# Nanobody substitutions at the surface of an EVE domain-containing protein

The target is an EVE domain-containing protein from Streptomyces, possibly a single domain of it: MTIVQNWIYCLRPAQTLMDGELATKEWVSALSETLPDRELCLAARRYMEPGDRVWFYFATPVREIAALAEVRSAPYELPGGSGPRWKVAVALDPHATSALCDQPVPLVALANQHPQGVFRATAADLALLEAHAGLRRERAA

The starting nanobody, numbered sequentially along its chain, is: QVQLQESGGGLVQAGGSLRLSCAASGSTIGNNYAGWYRQAPGKQREFVAISKGDYSFYAGSVKGRFTISRDNAKNTVYLQMNSLEPEDTAVYYCNVVISEVQYWGQGTQVTVSA

In silico complex, binder last:
Amino acid sequence: MTIVQNWIYCLRPAQTLMDGELATKEWVSALSETLPDRELCLAARRYMEPGDRVWFYFATPVREIAALAEVRSAPYELPGGSGPRWKVAVALDPHATSALCDQPVPLVALANQHPQGVFRATAADLALLEAHAGLRRERAA
Amino acid sequence: QVQLQESGGGLVQAGGSLRLSCAASGSTIGNNYAGWYRQAPGKQREFVAISKGDYSFYAGSVKGRFTISRDNAKNTVYLQMNSLEPEDTAVYYCNVVISEVQYWGQGTQVTVSA
Repeated sequence: MTIVQNWIYCLRPAQTLMDGELATKEWVSALSETLPDRELCLAARRYMEPGDRVWFYFATPVREIAALAEVRSAPYELPGGSGPRWKVAVALDPHATSALCDQPVPLVALANQHPQGVFRATAADLALLEAHAGLRRERAA
Repeated sequence: QVQLQESGGGLVQAGGSLRLSCAASGSTIGNNYAGWYRQAPGKQREFVAISKGDYSFYAGSVKGRFTISRDNAKNTVYLQMNSLEPEDTAVYYCNVVISEVQYWGQGTQVTVSA
């Protein structure tokens, strides 16, 4: 059993995913409702593992976390244009993404006020994220 | 060693009010994450309210009726519960995160009679 890691993945407005998709907040919301099983291809960190969570931060002008995905593959490498790149497949969590779209986590609530790239959520930020996403914990003392 | 002590629960009539307290010892809550969760018999624990610094967020079922606040001089987090309904009956738990570690209280019972 590995510990599930929680990654905050920052998306700029014009940034495309590794498969060429432009992942705006609006596109991600629509996808979670219509094709939740579709896998998205993200740039990976080497220690990402299947079952990890990816919380999408949509950068300025949105400045919110408004979607959640689950990592579905180990990091893999495909030959590409300027050289090899690490990738992971993820799939949106439709229930959590719907909750986050309704009540996103704003930048002002996060520990990191200048989110960039991909980094791990702090324990306090994760508690906020889980609350907004409607994720429940029955195992507290 | 951090410990949380909840108090303020009890029996109240519908429409009434209660204030729950969660006093911390062993470390300072400060601007750290603090939250209230509740669990009714036979149900999963659910989120009620959270506060972190100046940010607060409430479950839809309690928004407008419940208010989370803190008094850092007393190292205590509060949940003011107004306009209580029988559906609010549950054990209420305090949760704080300090230095990347979660802490939970043992819970306080709130019972709202019709």

All structures and binding outcomes here are computational estimates, and none has been measured.

## The CDR2 contacts

The first candidate combines Ile50→Val and Tyr55→Arg in the binder's CDR2. Ile50 rests against target Leu128, while Tyr55 lies against target Pro106, Ala109 and Leu128 and hydrogen-bonds to His132. The pair is predicted to strongly disfavor complex formation. No reliable pose emerges. Shortening one side chain and charging the other may both spoil a largely nonpolar contact.

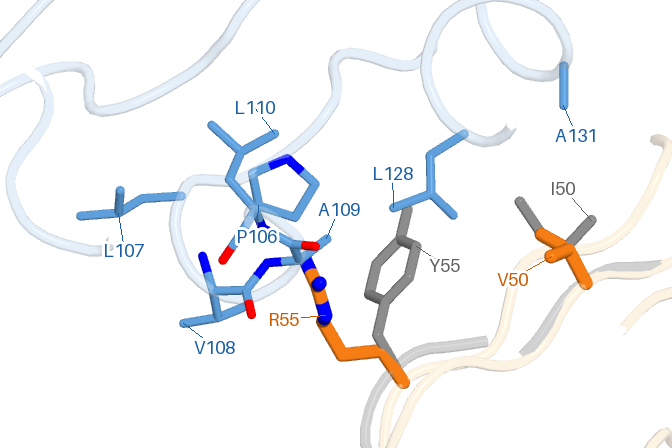
Ile50→Val and Tyr55→Arg superposed on the earlier pose near target Pro106, Ala109 and Leu128, with old side chains gray, new ones orange and target residues blue. These views use one predicted model apiece and draw its polar contacts as dashes; some don't hold up in repeat predictions, and the text doesn't count them.

Tyr55→Leu is next paired with Phe57→Trp, which replaces a CDR2 ring lying against target Gln103 and His132. These substitutions are predicted to render the binder far less potent at binding the target. The model cannot place it confidently. Leucine lacks tyrosine's ring and hydroxyl, and tryptophan may be too bulky, but their effects cannot be separated.

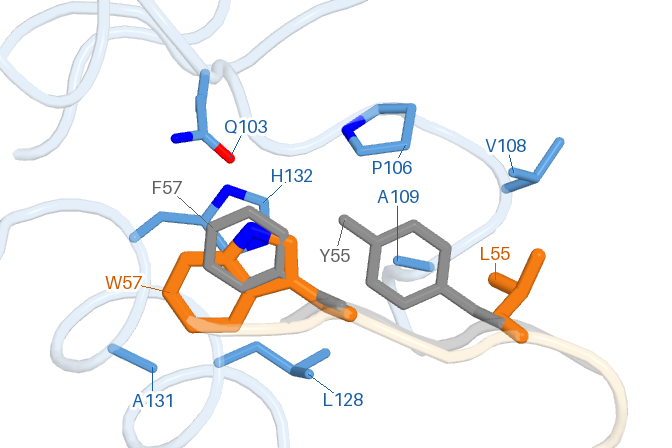
Tyr55→Leu and Phe57→Trp superposed on the earlier pose near target Gln103, Pro106 and His132.

Phe57→His alone puts a smaller, polar ring beside target Gln103 and His132. After this substitution, the binder is predicted to bind more loosely. His57 touches both residues and adds a hydrogen bond to Gln103, and binder Lys52 gains contact with target Ala124. These contacts do not explain the decline, though burying a polar ring may carry a cost.

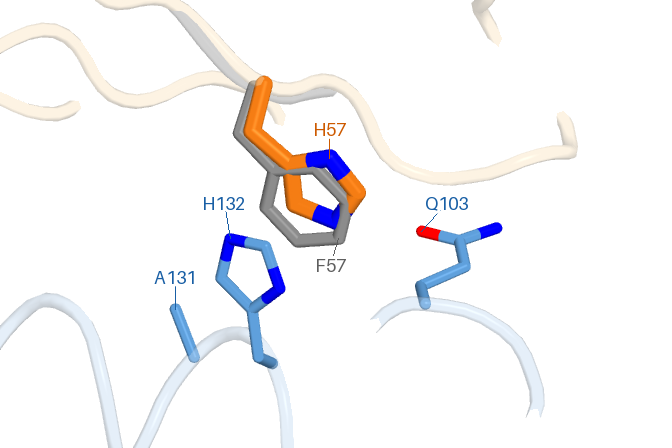
Phe57→His beside target Gln103, Ala131 and His132.

Tyr55→Val alone replaces the ring that spans target Pro106, Ala109 and Leu128. If the binder undergoes this substitution, its complex with the target is expected to form much less readily. No dependable pose is found. Valine is probably too short to cover this patch, and it cannot hydrogen-bond to target His132.

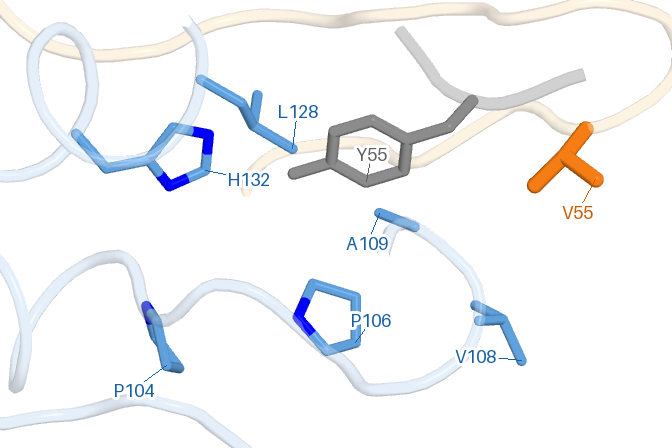
Tyr55→Val near target Pro106, Ala109, Leu128 and His132.

Tyr55→Phe and Phe57→Ile alter both binder rings that meet target His132. If the binder is given this pair, it is expected to bind the target much worse. Its placement becomes uncertain. The missing hydroxyl at 55, the missing ring at 57, or both could be responsible.

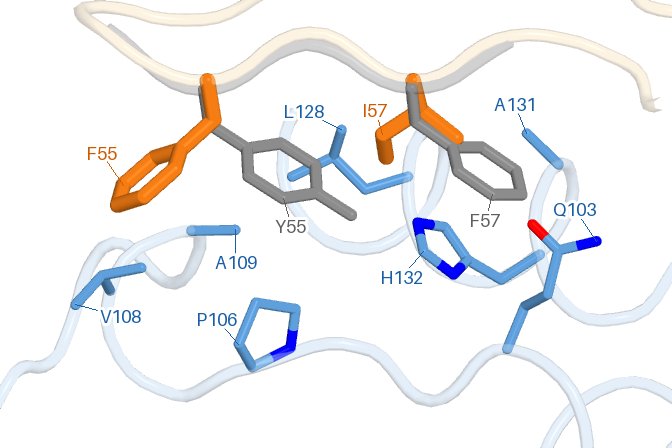
Tyr55→Phe and Phe57→Ile superposed on the earlier pose near target Gln103, Leu128 and His132.

Tyr55→Phe now accompanies Val97→Leu, at a CDR3 position that touches target Ala123 and Ala124. Following these substitutions, the target is predicted to be bound far worse than by the working design. Again there is no trustworthy pose. Both Phe55 candidates give up the hydroxyl that reaches target His132, which suggests that it matters, although neither tests that loss alone.

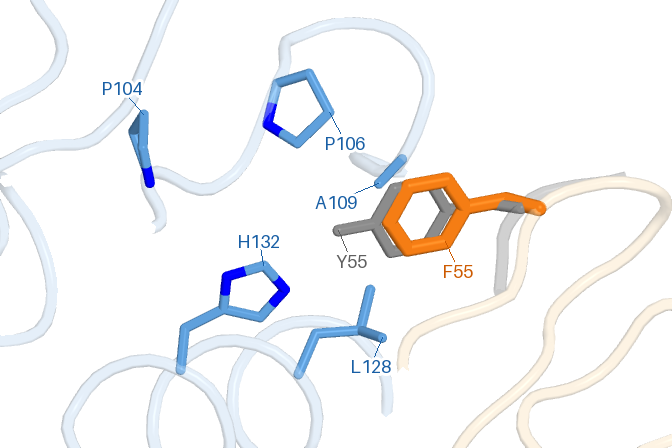
Tyr55→Phe superposed on the earlier pose near target Pro106, Leu128 and His132.

The next candidate combines Lys52→Asp with Val97→Ile. Binder Lys52, in CDR2, forms a salt bridge with target Asp125 and a hydrogen bond to the Ala109 backbone, while Val97 meets target Ala123 and Ala124. The combination is computed to strongly disfavor complex formation. The binder has no well-defined placement. Repulsion between the new aspartate and target Asp125 is a plausible cause, though Ile97 may contribute.

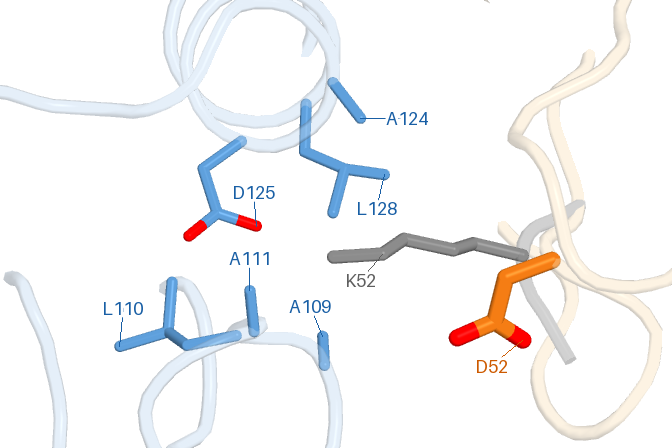
Lys52→Asp superposed on the earlier pose near target Ala109 and Asp125.

Tyr55→Ile alone offers a branched aliphatic side chain to target Pro106, Ala109 and Leu128. It is predicted to render the binder much less potent at binding the target. No reliable complex is obtained. As with valine, hydrophobicity appears insufficient without tyrosine's flat shape and its bond to target His132.

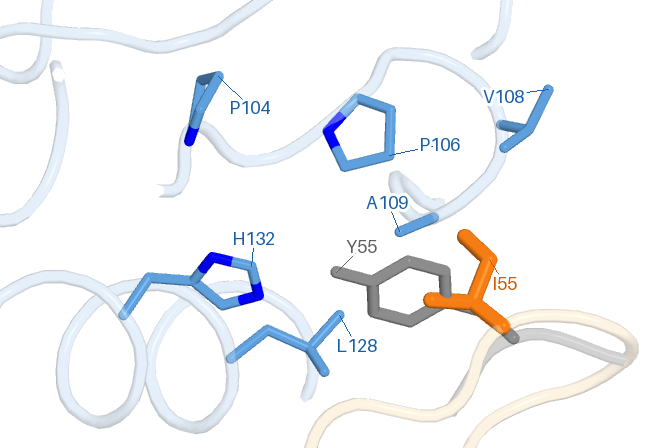
Tyr55→Ile near target Pro106, Ala109, Leu128 and His132.

## Charged positions and the His132 side

Lys52→Arg is combined with Gln102→Glu. Binder Lys52 engages target Asp125 and the Ala109 backbone, whereas Gln102, in CDR3, has no consistent target contact. After these substitutions, the binder is predicted to bind more tightly. Arg52 keeps lysine's interactions and also lies against target Ala111, Ala124 and Leu128, and Glu102 forms a salt bridge with target Arg137. The broader guanidinium group and the added charge pair could each help, so neither takes sole credit. Both are carried into the working design.

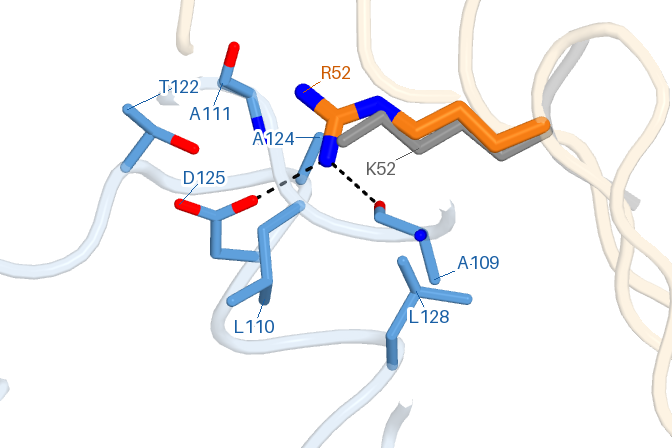
Lys52→Arg among target Ala109, Ala111, Ala124, Asp125 and Leu128.

On this background, Phe57→Leu removes the ring that meets target Gln103 and His132. If the binder undergoes this substitution, its complex with the target is expected to form far less readily. Leu57 touches only His132, and a new contact between binder Trp104 and target Ala140 does not compensate. Leucine seems unable to span both partners.

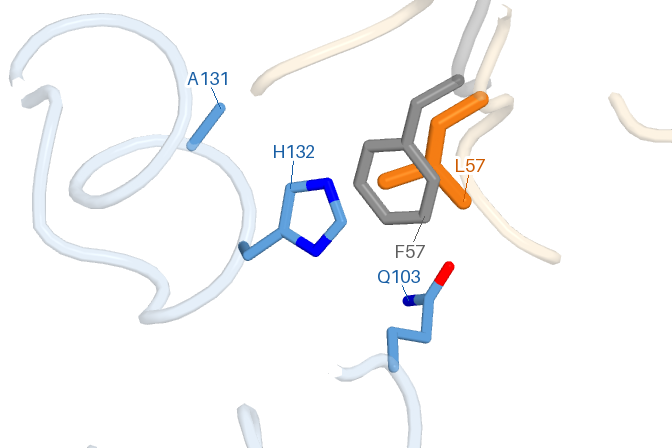
Phe57→Leu beside target Gln103, Ala131 and His132.

Phe57→Asn, facing target Gln103 and His132, is paired with Val97→Ile, facing target Ala123 and Ala124. If the binder is given both, it is expected to bind the target about as well as before. Asn57 hydrogen-bonds to Gln103 and His132 and rests on the latter, Ile97 keeps valine's contacts, and binder Ile50 gains target Ala131. Polar bonds may stand in for ring packing, although Ile97 could be offsetting a loss. Neither substitution is kept.

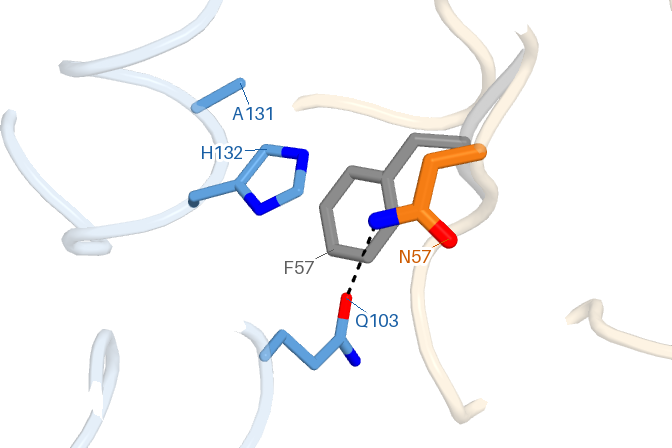
Phe57→Asn beside target Gln103, Ala131 and His132.

Phe57→Thr places a short, hydroxyl-bearing side chain at the same contact with target Gln103 and His132. Following this substitution, the target is predicted to be bound much worse than by the working design. Thr57 hydrogen-bonds to Gln103 but loses His132, and binder Tyr55 also loses its hydrogen bond to that histidine. Position 57 may therefore help support the neighboring tyrosine's interaction.

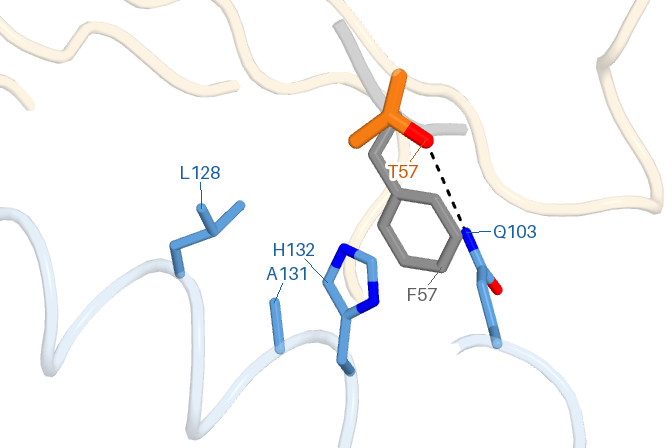
Phe57→Thr near target Gln103, Leu128, Ala131 and His132.

Tyr55→Ala and Val97→Gly trim the binder where it meets the target's Pro106 patch and its Ala123 and Ala124. The pair is predicted to severely disfavor complex formation. The model settles on no convincing pose. Lost packing at both sites is a probable reason, and glycine may also loosen CDR3.

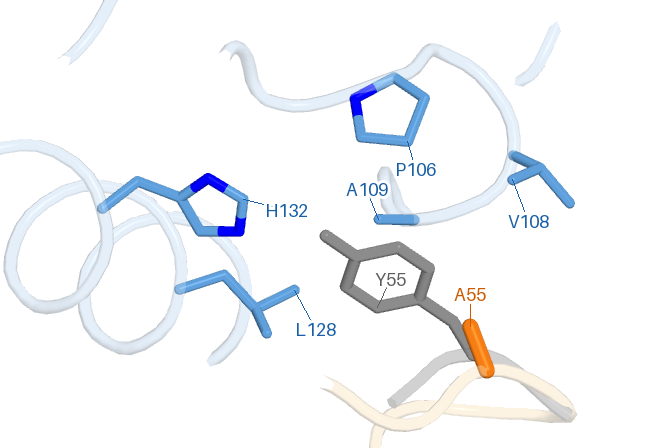
Tyr55→Ala superposed on the earlier pose near target Pro106, Ala109, Leu128 and His132.

## Contacts along the Ala123 helix

Tyr33→Leu changes a CDR1 residue that lies against helical target residues Ala124, Ala127 and Leu128. This substitution is predicted to render the binder more potent at binding the target. Leu33 preserves those contacts, and binder Ile50 now also reaches target Ala127. Unlike Tyr55, Tyr33 makes no hydrogen bond to the target, so a compact nonpolar side chain may fit this alanine-rich face more closely at little cost. Leu33 joins the working design.

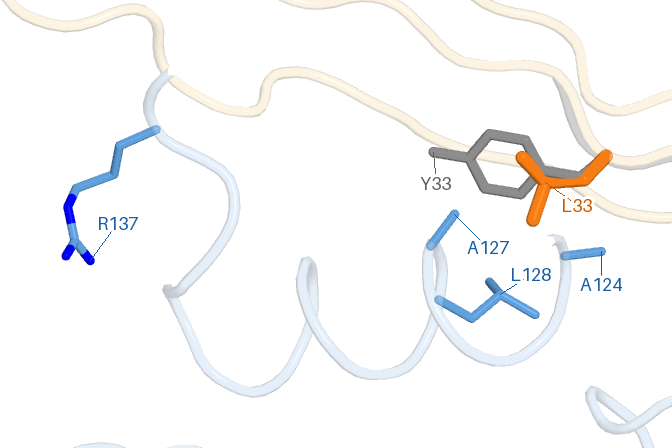
Tyr33→Leu against target Ala124, Ala127 and Leu128.

Glu100→Gln neutralizes a CDR3 residue that touches target Thr122 and Ala123 and hydrogen-bonds to the Ala123 backbone. After this substitution, the binder is expected to bind far more loosely. The pose shifts, leaving Gln100 only grazing target Ala111 and Asn112. Binder Leu33 moves from target Ala124 and Ala127 to Ala109, and Ile50 loses Ala127, while binder Tyr37 and Phe47 pick up target Ala127 and Leu128, respectively. Ala123 lies at the start of a helix, where exposed backbone amides generally favor a negative charge, so the carboxylate may hold the binder in register.

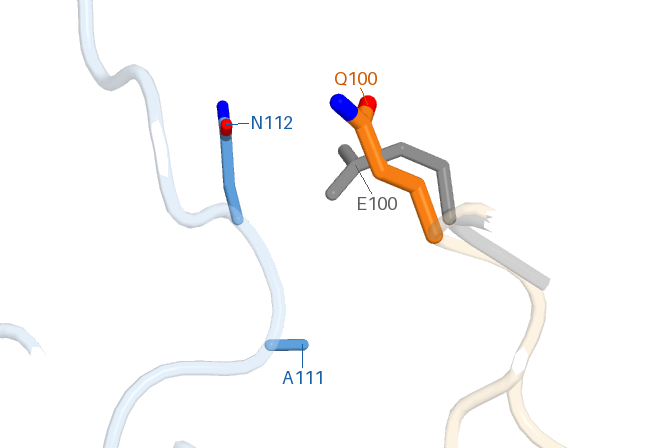
Glu100→Gln near target Ala111 and Asn112, with the old binder superposed on the new pose.

Asn95→His alters a CDR3 position with no persistent target contact. If the binder undergoes this substitution, its complex with the target is expected to form about as readily. His95 only brushes target Ala127 and Arg137, probably too lightly to matter. The working design retains Asn95.

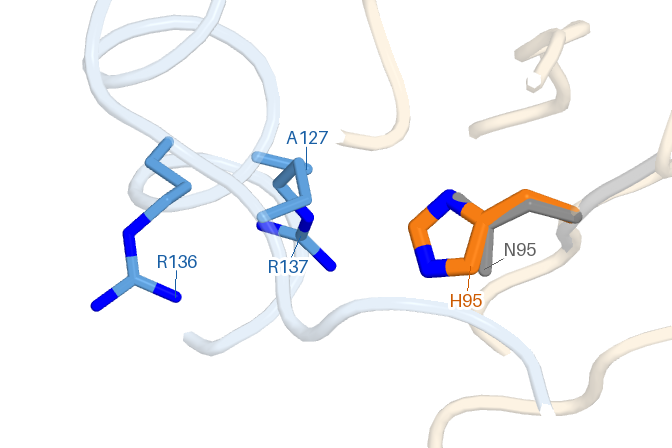
Asn95→His near target Ala127, Arg136 and Arg137.

Leu33→Ile is combined with Phe57→Leu. In the working design, Leu33 covers target Ala124, Ala127 and Leu128, and Phe57 touches target Gln103, Ala131 and His132. If the binder is given this pair, it is predicted to bind the target far worse. Ile33 contacts only Ala109, and Leu57 only His132. Phe57→Leu alone already brought a large predicted loss, so any separate cost of isoleucine remains unclear.

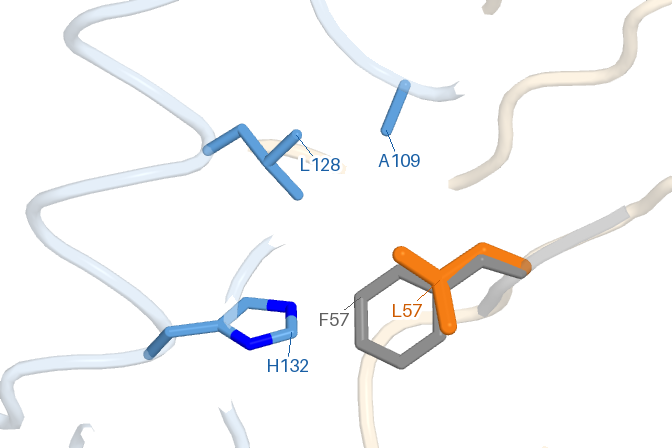
Phe57→Leu near target Ala109, Leu128 and His132, with the old binder superposed on the new pose.

## The interface as a whole

The best design carries Tyr33→Leu, Lys52→Arg and Gln102→Glu. It has a confidently modelled interface and is predicted to bind far better than the starting nanobody. Its sequence is: QVQLQESGGGLVQAGGSLRLSCAASGSTIGNNLAGWYRQAPGKQREFVAISRGDYSFYAGSVKGRFTISRDNAKNTVYLQMNSLEPEDTAVYYCNVVISEVEYWGQGTQVTVSA

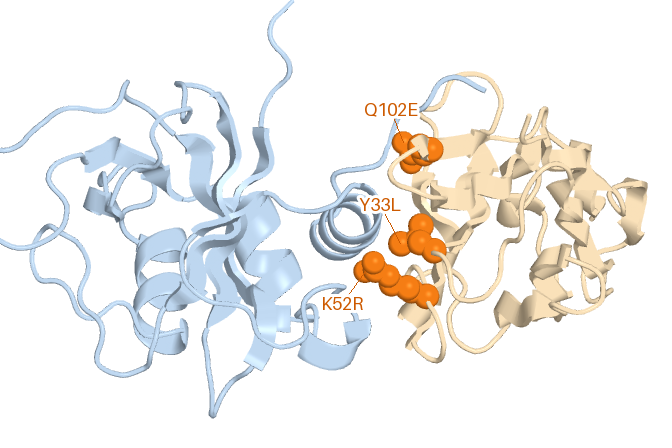
The final complex, with the target pale blue, the binder pale orange and side chains that differ from the start shown as orange spheres.

The predictions favor nonpolar side chains along the target helix from Ala123 to Ala131, supplied by binder Leu33, Phe47, Ile50 and Val97. Leucine is preferred to tyrosine at 33. Changes at 50 and 97 occur only in pairs, so their individual requirements remain uncertain.

Binder position 55 appears to need tyrosine, which covers target Pro106, Ala109 and Leu128 while hydrogen-bonding to His132. Every candidate lacking it loses a reliable pose. Position 57 favors a side chain that engages both target Gln103 and His132. Phenylalanine is retained there, asparagine is comparable when paired with Ile97, and histidine fares less well.

The favored charges are positive at binder 52, facing target Asp125, and negative at binder 100, facing the Ala123 backbone. Glu102 is less well supported, since it arrives with Arg52 and its salt bridge to target Arg137 is absent from the final model. The predictions argue against replacing Tyr55, placing leucine or threonine at 57, neutralizing Glu100 and, more tentatively, putting an acid at 52.